User: The target is an HTH domain protein from the Terrabacteria group: MNVGLNKTEKKVIELLIENPSMTSIELSEKIGVTKRTIERAFKSLQEKEMIERIGSKRDVNWIVAR
The starting binder is an antibody Fv: VH: QVQLQQSGPELVRPGVSVKISCKGSGYTFTYHSMHWVKQSHAKSLEWIGVFIIRYDRANYNQKFKGRATMTVDKSSSTAYMELARLTSEDSAIYYCARVVLGGSGGTGLGYWGQGTSVTVSS VL: DIVLTQSPASLAVSLGQRATISCRASESLYLDGENYLNWFQQKPGQPPKLLISAASYLASGVPARFIGSGSGTDFSLNIHPVEEDDTAMYFCQQDYELPYTFGGGTKLEIK

Predicted complex (target, then binder):
């Protein structure tokens, strides 16, 4: 479903807009889901062209699309 | 169909600057970053940097910082890379590239411009 | 910077046989279940073409005879069976940390 972002995906987007450098661990703690759930959300959001990863684990920045 | 169209070949003298363009089409330009890559001698690939278009921010390979300047014109969906104070060692093919997002295959630099040849001769 | 060392620098392989290209990283490229190592093919006069991302995931339109494997610091690209169209340069590239870096390349020829 093209327009459907699940609850976790929506929260990930909101948090990345505020802080593009958040890690999967930080997001899992703030949202209250497992790190694996965040990593699945990252993959899904990238497939939907909502985010793009820039840099490594030490310099991660996410581009959030509108 | 994502396309990256680069400006044509440059033949220049040492000491000048060159500015290469890369026009993106077939996608929303501001939703993606633009990478720049140098290839000298047909084998040696070097990452110059990435421009994060949404945030108007550049991350440079330290080797090129101070000589390379990446910019964009959002209204024309065109990225630019300018290289200053050219020497013969800057003779190379310069590419713009964009990450392919998604599918089950992960991400990587999957969209490339055709390359811009820069020749620096005395 | 992370150094990627490819070997061999060149190889010639008979049609239908197996070509193996290795890439060794100076640091582990593994994080949170993923290896940040990509493979590219480049033919003369063309830009690099992404073959494999995340060590083993085929890019769109790439035939299954290209097999990426490995983890951490040691990676390989296997091509089996080798076809005439595979004559090219092959590069590994890491996107684990900035600056992104490339291996020195491996030239594959079909004899």
């Amino acid at each position: 479903m093209n327009v459907g972002l699940n609850k976790t995906e929506k929260k990930v987007i909101e948090l990345l807009i505020e802080n593009p450098s958040m890690t999967s661990i930080e997001l899992s703690e703030k949202i209250g889901v497992t790190k694996r759930t965040i990593e699945r959300a990252f993959k899904s959001l990238q497939e939907k062209e909502m985010i793009e990863r820039i840099g490594s684990k030490r310099d991660v920045n996410w581009i959030v699309a509108r | 169909q994502v396309q990256l169209q680069q400006s044509g070949p440059e033949l220049v003298r040492p000491g000048v600057s060159v500015k290469i363009s890369c026009k993106g089409s077939g996608y929303t330009f501001t939703y993606h970053s633009m990478h720049w890559v140098k290839q000298s001698h047909a084998k040696s690939l070097e990452w110059i940097g990435v421009f994060i278009i949404r945030y108007d921010r550049a991350n440079y390979n330290q080797k090129f910082k101070g000589r390379a300047t990446m910019t964009v014109d959002k209204s024309s969906s065109t990225a630019y890379m300018e290289l200053a104070r050219l020497t013969s060692e800057d003779s190379a093919i310069y590419y713009c590239a964009r990450v392919v997002l998604g599918g089950s295959g992960g991400t990587g630099l999957g969209y490339w411009g055709q390359g811009t040849s820069v020749t620096v001769s005395s | 910077d992370i150094v990627l060392t490819q070997s061999p620098a060149s190889l010639a392989v008979s049609l239908g046989q197996r070509a193996t290209i290795s890439c060794r990283a100076s640091e582990s490229l593994y994080l949170d279940g993923e290896n940040y190592l990509n493979w590219f093919q480049q033919k003369p006069g063309q830009p690099p073409k992404l073959l494999i991302s995340a060590a083993s995931y085929l890019a769109s339109g790439v035939p299954a005879r290209f097999i990426g494997s490995g983890s951490g610091t040691d990676f390989s690209l296997n091509i089996h069976p080798v076809e005439e169209d595979d004559t090219a340069m092959y590069f590994c590239q890491q996107d684990y940390e900035l600056p992104y870096t490339f291996g020195g390349g491996t030239k594959l020829e079909i004899k």

Where does the antibody sit?

Advisor: Mainly along the target's stretch from Glu52 to Arg58. Heavy Val50 and Ile52 cover target Ile54, while light CDR-L3 hydrogen-bonds to target Arg53, Gly55 and Ser56. Light CDR-L1 reaches the helix carrying target Lys35. Numbering is sequential along each chain, not a standard antibody scheme. All structures and binding effects here are computed, with no experimental measurement behind them.

User: What does heavy S104I/light Y100L do?

Advisor: It ranks worse than the start. Heavy Ser104 has no stable target contact, but light Tyr100 hydrogen-bonds to the backbone of target Gly55, which a leucine side chain cannot do. That may be the cost, though the variant's placement is too uncertain to tell.

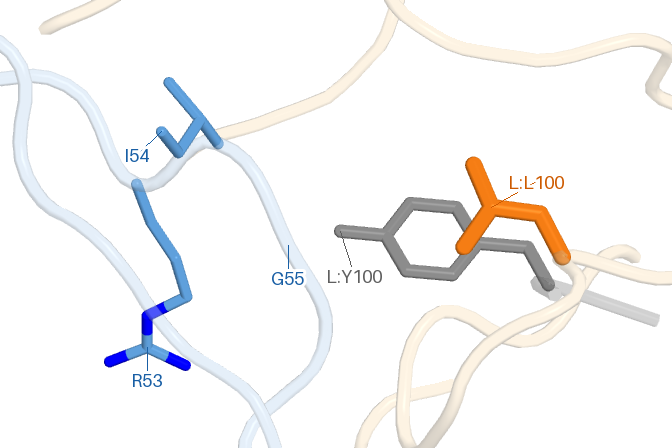
Light Y100L beside target Arg53, Ile54 and Gly55, with the old side chain gray, the new one orange and the target blue. Here and below, any dashes link polar atoms that lie close in one sampled model; some don't hold up in repeat predictions, and the text doesn't count them.

User: And heavy R57P/light E97D?

Advisor: The ranking is essentially unchanged, so the start remains the running best. Proline loses heavy Arg57's hydrogen bond to target Asn61. The shorter light Asp97 still touches target Ser56 but drops the salt bridge to Arg58. The antibody shifts and finds other hydrogen bonds, which may compensate.

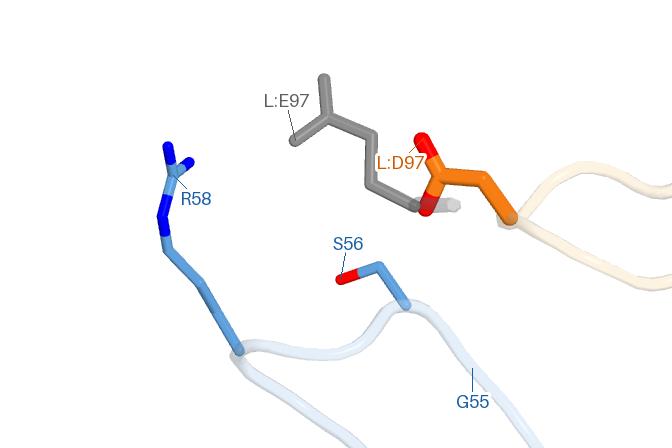
Light E97D with target Gly55, Ser56 and Arg58.

User: What about heavy R57Q/L101R with light E27Y?

Advisor: This is expected to reduce affinity. Light Glu27 gives up the charge that pairs with target Arg58, and heavy Arg57 leaves its place by Asn61. Arginine might seem to suit heavy Leu101's neighbours, target Glu49 and Glu52, but no reliable pose emerges to show any pairing.

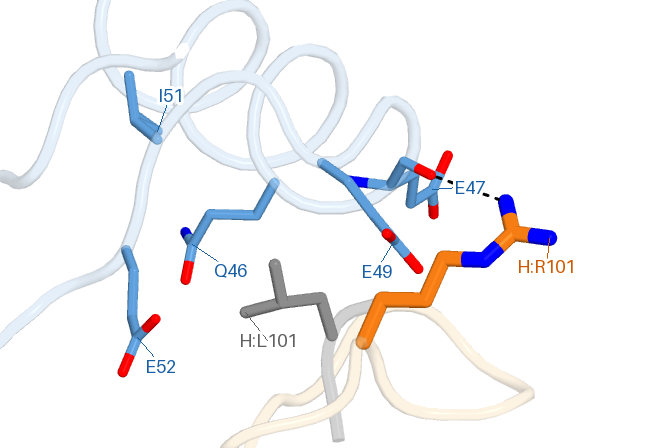
Heavy L101R among target Gln46, Glu47, Glu49, Ile51 and Glu52.

User: Heavy Y55I/S104A with light L31Y?

Advisor: That variant ranks worse. In the running best, heavy Tyr55 rests against target Pro20 and light Leu31 against Lys57, with heavy Ser104 making no lasting contact. The new side chains cannot be placed with confidence, so the cause is unclear.

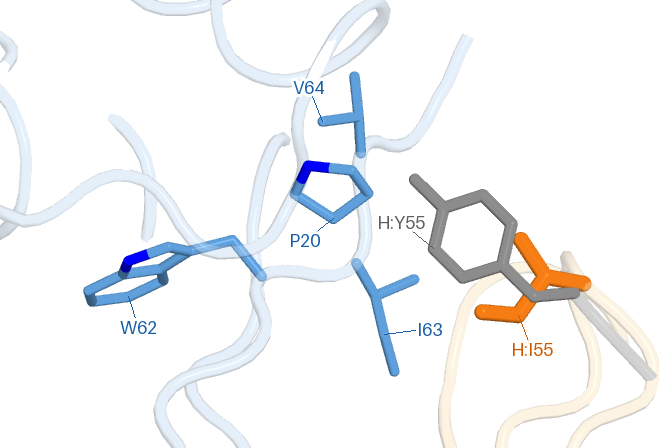
Heavy Y55I near target Pro20, Trp62, Ile63 and Val64, with the variant laid onto the earlier design's pose.

User: How does heavy R57S/light L98H fare?

Advisor: It ranks worse, and its binding mode is unresolved. Serine is probably too short to reach target Asn61 as heavy Arg57 does. Histidine brings a polar ring to where light Leu98 lies against target Gly55, a spot that may prefer nonpolar cover.

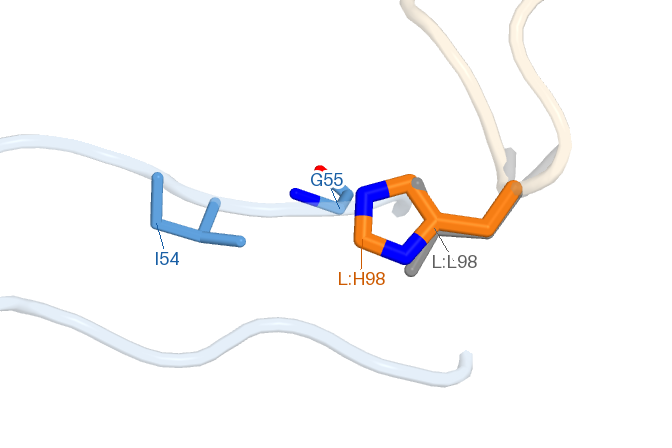
Light L98H by target Ile54 and Gly55, with the variant superposed on the earlier design's pose.

User: And heavy G102R/light L98H?

Advisor: Affinity is expected to fall, with no trustworthy pose. Heavy Gly102 only grazes target Gln46 and Glu47, and arginine could crowd or restrict its loop. Light His98 is suspect because it appears in both of these variants, but it is never tested alone.

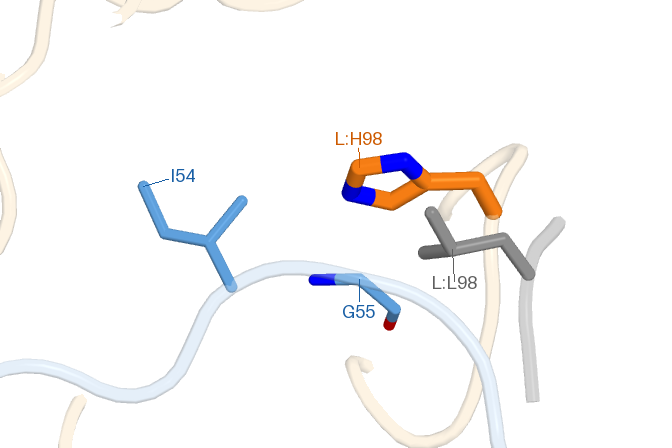
Light L98H next to target Ile54 and Gly55.

User: What happens with heavy R57Y/G102N?

Advisor: It ranks below the running best. Tyrosine replaces the arginine bonded to target Asn61, and asparagine replaces the glycine near Gln46 and Glu47. Both could be awkward fits, but the modelled complex is too doubtful to say.

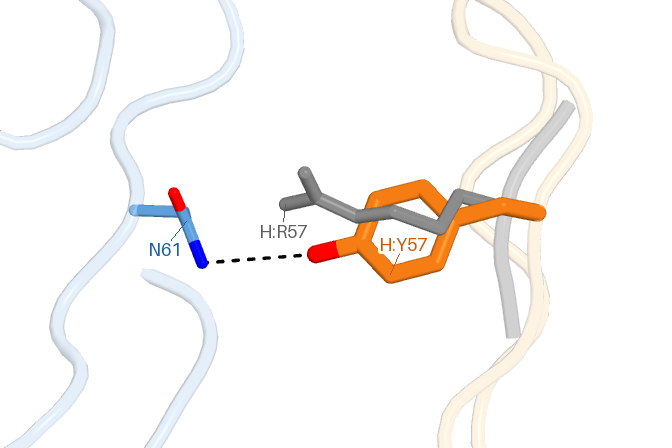
Heavy R57Y with target Asn61.

User: Heavy R54M/S104Y?

Advisor: The pair is expected to reduce affinity. Methionine removes heavy Arg54's like-charge approach to target Arg66, but it cannot keep the side-chain hydrogen bond to Val64's backbone. Tyrosine adds bulk to a glycine-rich loop. Without a dependable pose, either could be responsible.

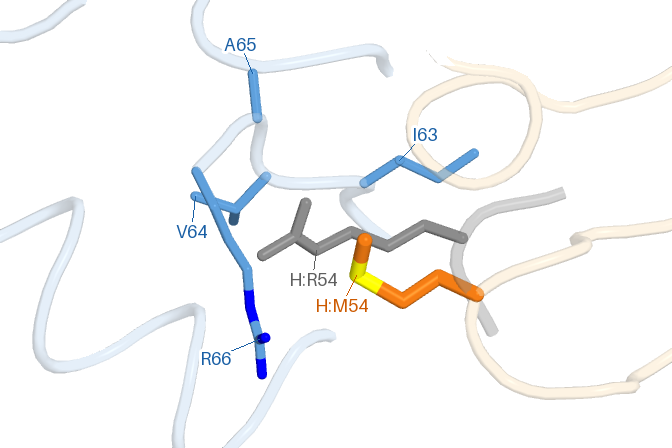
Heavy R54M alongside target Ile63, Val64, Ala65 and Arg66.

User: What about heavy Y55Q/light Y96V?

Advisor: It ranks better and becomes the running best. Heavy Gln55 trades tyrosine's contact with target Pro20 for a hydrogen bond to Asn61, while heavy Arg57 loses its own bond there. Light Val96 gives up backbone bonds with target Ser56, bonding instead to Arg53 and leaning on Lys57. Light Ser28 also gains a bond to target Lys57, although light Glu97 loses its Arg58 salt bridge. The smaller side chains may let the loops settle differently.

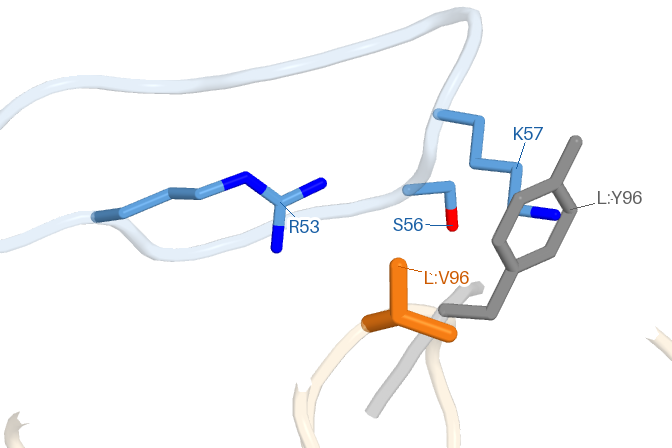
Light Y96V with target Arg53, Ser56 and Lys57.

User: Next, heavy S33H/I52Y with light Y30D?

Advisor: This ranks far worse. Heavy Ser33 hydrogen-bonds to target Glu52, and heavy Ile52 nestles against Ile54 and Ile63, so rings at both positions may overfill the space. Light Tyr30 only brushes target Lys57. The variant has no credible placement, so crowding remains a guess.

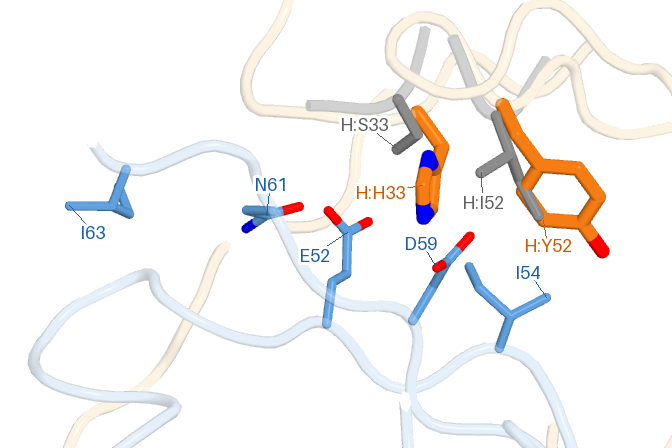
Heavy S33H/I52Y facing target Glu52, Ile54, Asp59, Asn61 and Ile63.

User: And light L31F/L98F?

Advisor: These are expected to enhance affinity, and both carry forward. Light Phe31 keeps leucine's contact with target Lys57. Light Phe98 retains the Gly55 contact and backbone bond to Ser56, and extends onto Ile54, plausibly because a flat ring covers more of that strand. Heavy Leu101 also gains contact with target Ile51 and Ile63.

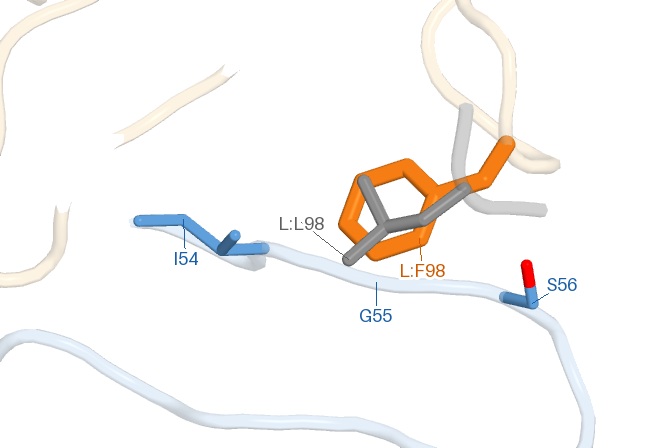
Light L98F against target Ile54, Gly55 and Ser56.

User: What does heavy V99P/light E34L do?

Advisor: It ranks better, giving a new running best. Heavy Pro99 touches target Glu52 as valine does, and may stiffen the loop. Light Glu34 has a salt bridge to target Lys43 but sits close to the similarly charged Glu47. Leucine removes both effects and lies against Lys43 and Gln46, while light Tyr57 also meets Lys43. Nonpolar contact may serve this helix better than a conflicted charge, though proline could share the credit.

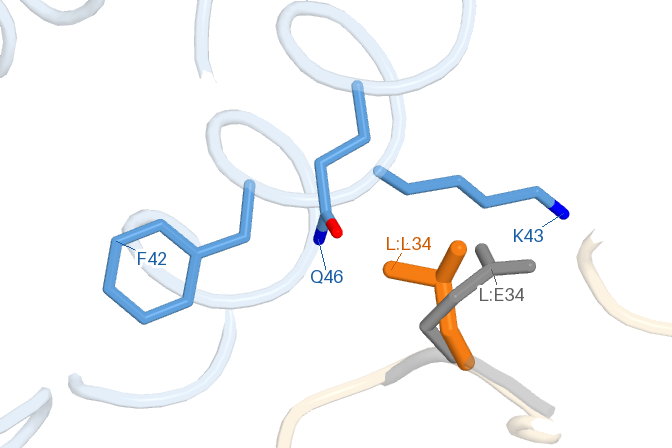
Light E34L beside target Phe42, Lys43 and Gln46.

User: Heavy L101F/light F98L?

Advisor: The variant ranks worse. Heavy Phe101 keeps leucine's neighbours, target Ile51, Glu52, Ile63 and Ala65, and adds Glu49, Met50 and Val64. Returning light position 98 to leucine loses target Ile54. Either that loss outweighs the wider contact or the new ring fits less comfortably.

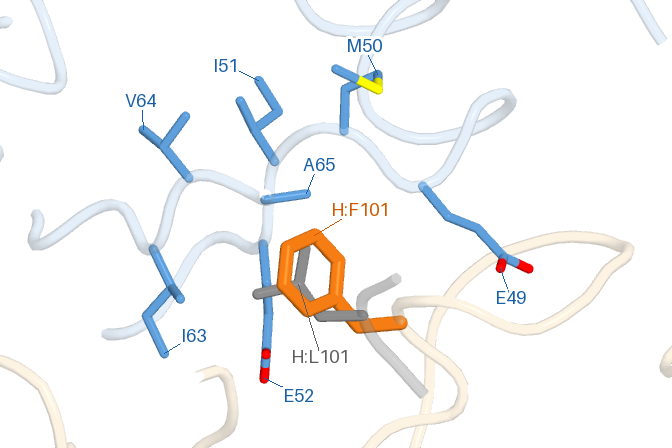
Heavy L101F amid target Glu49 to Glu52 and Ile63 to Ala65.

User: How about heavy G106F with light D32S/Y100N?

Advisor: A large drop in affinity is expected. Light Asp32 has a salt bridge to target Lys35, a hydrogen bond to Ser24 and contact with Phe42, whereas serine merely touches Glu39. Light Asn100 loses tyrosine's bond to target Gly55. Heavy Phe106 reaches target Gln46 and Glu47 but forfeits glycine's backbone bond to Glu49. These polar losses probably outweigh any relief of repulsion between light Asp32 and target Glu39.

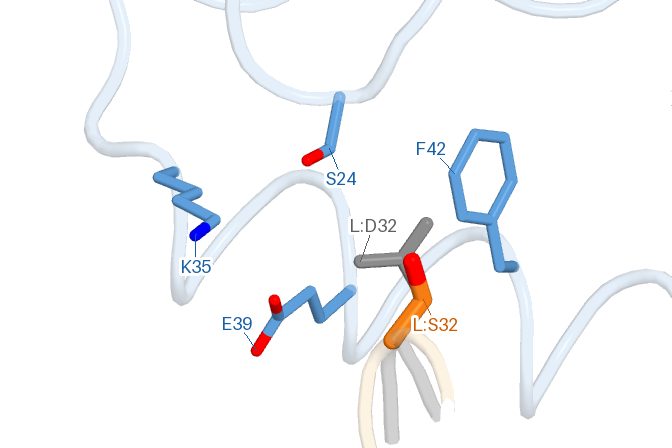
Light D32S with target Ser24, Lys35, Glu39 and Phe42.

User: And light Y36E/F98V?

Advisor: It ranks far worse. Light Glu36 gains a salt bridge to target Arg53, but loses tyrosine's hydrogen bond to Gln46. Light Val98 stays by target Gly55, bonding backbone to backbone, yet no longer covers Ile54. Heavy Leu101 also leaves target Ile51 and Ile63. The new charge pair apparently cannot repay the lost packing.

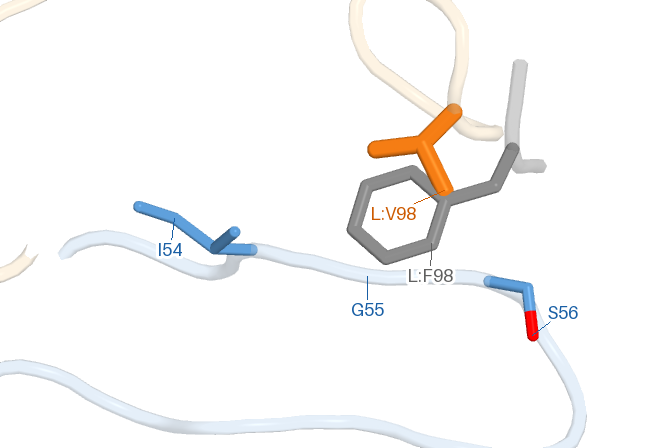
Light F98V near target Ile54, Gly55 and Ser56.

User: What about light V96H/Y100W?

Advisor: Affinity is expected to decrease. Light His96 exchanges valine's backbone bond to target Arg53 for bonds with Ser56 and Lys57. Light Trp100, lacking tyrosine's hydroxyl, only skims target Gly55. The antibody shifts and heavy Val50 comes off target Ile54, so the added hydrogen bonds may come at the expense of overall fit.

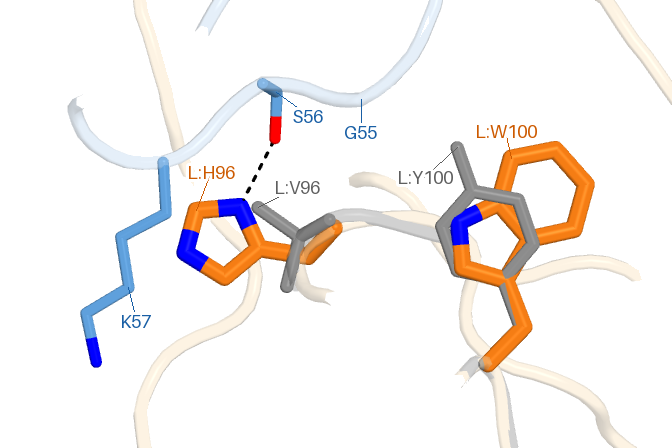
Light V96H/Y100W with target Gly55, Ser56 and Lys57, with the old binder laid onto the new pose.

User: And heavy Q55D/R57K/L109M?

Advisor: This ranks better and takes over as the running best. Heavy Asp55 keeps glutamine's hydrogen bond to target Asn61. Heavy Lys57 gives up arginine's faint contact there, and heavy position 109 has no stable target contact before or after. The gain may be indirect, since heavy Arg54 now lies against target Pro20 and hydrogen-bonds to Asn61 and the backbone of Trp62.

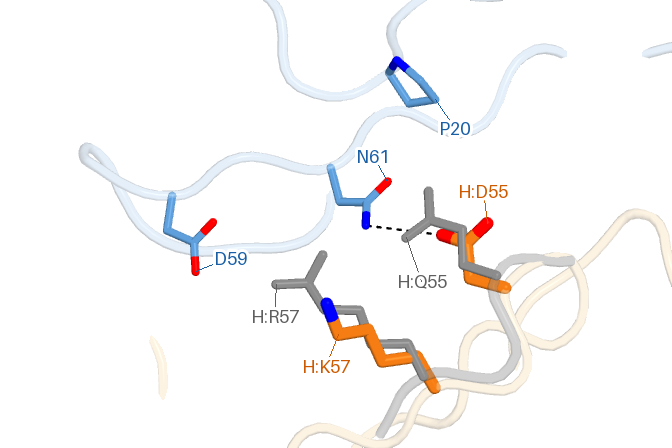
Heavy Q55D/R57K near target Pro20, Asp59 and Asn61.

User: Which design is best overall?

Advisor: That last variant, which ranks far better than the start and has a confidently predicted interface. It carries heavy Y55D/R57K/V99P/L109M and light L31F/E34L/Y96V/L98F.

Its sequence is: VH: QVQLQQSGPELVRPGVSVKISCKGSGYTFTYHSMHWVKQSHAKSLEWIGVFIIRDDKANYNQKFKGRATMTVDKSSSTAYMELARLTSEDSAIYYCARPVLGGSGGTGMGYWGQGTSVTVSS VL: DIVLTQSPASLAVSLGQRATISCRASESLYFDGLNYLNWFQQKPGQPPKLLISAASYLASGVPARFIGSGSGTDFSLNIHPVEEDDTAMYFCQQDVEFPYTFGGGTKLEIK

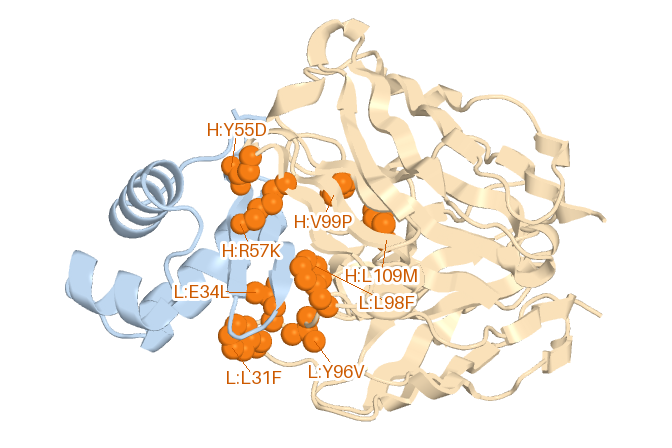
The whole final complex, with the target pale blue, the binder pale orange and side chains that differ from the start as orange spheres.

User: So what does this target want from a binder?

Advisor: Mutations always come in groups here, so single-position preferences are inferences. The predictions favor nonpolar cover over the target's strands: heavy Val50, heavy Ile52 and light Phe98 around Ile54, and heavy Leu101 against Ile51 and Ile63. They also favor light Phe31 and Val96 by target Lys57, and light Leu34 by Lys43 and Gln46.

The favored polar partners are light Tyr100 for target Gly55, light Tyr36 for Gln46, light Asp32 for Lys35 and Ser24, and heavy Arg54 and Asp55 for Asn61. Heavy Gly102 to Gly106 appear best left as glycine and serine, with their backbone bonding to target Glu49.

The predictions argue against bulk in that loop or at heavy positions 33 and 52, against shrinking light Phe98, and against replacing light Tyr100. An extra salt bridge or hydrogen bond is not favored when it comes with lost packing on the target's strands.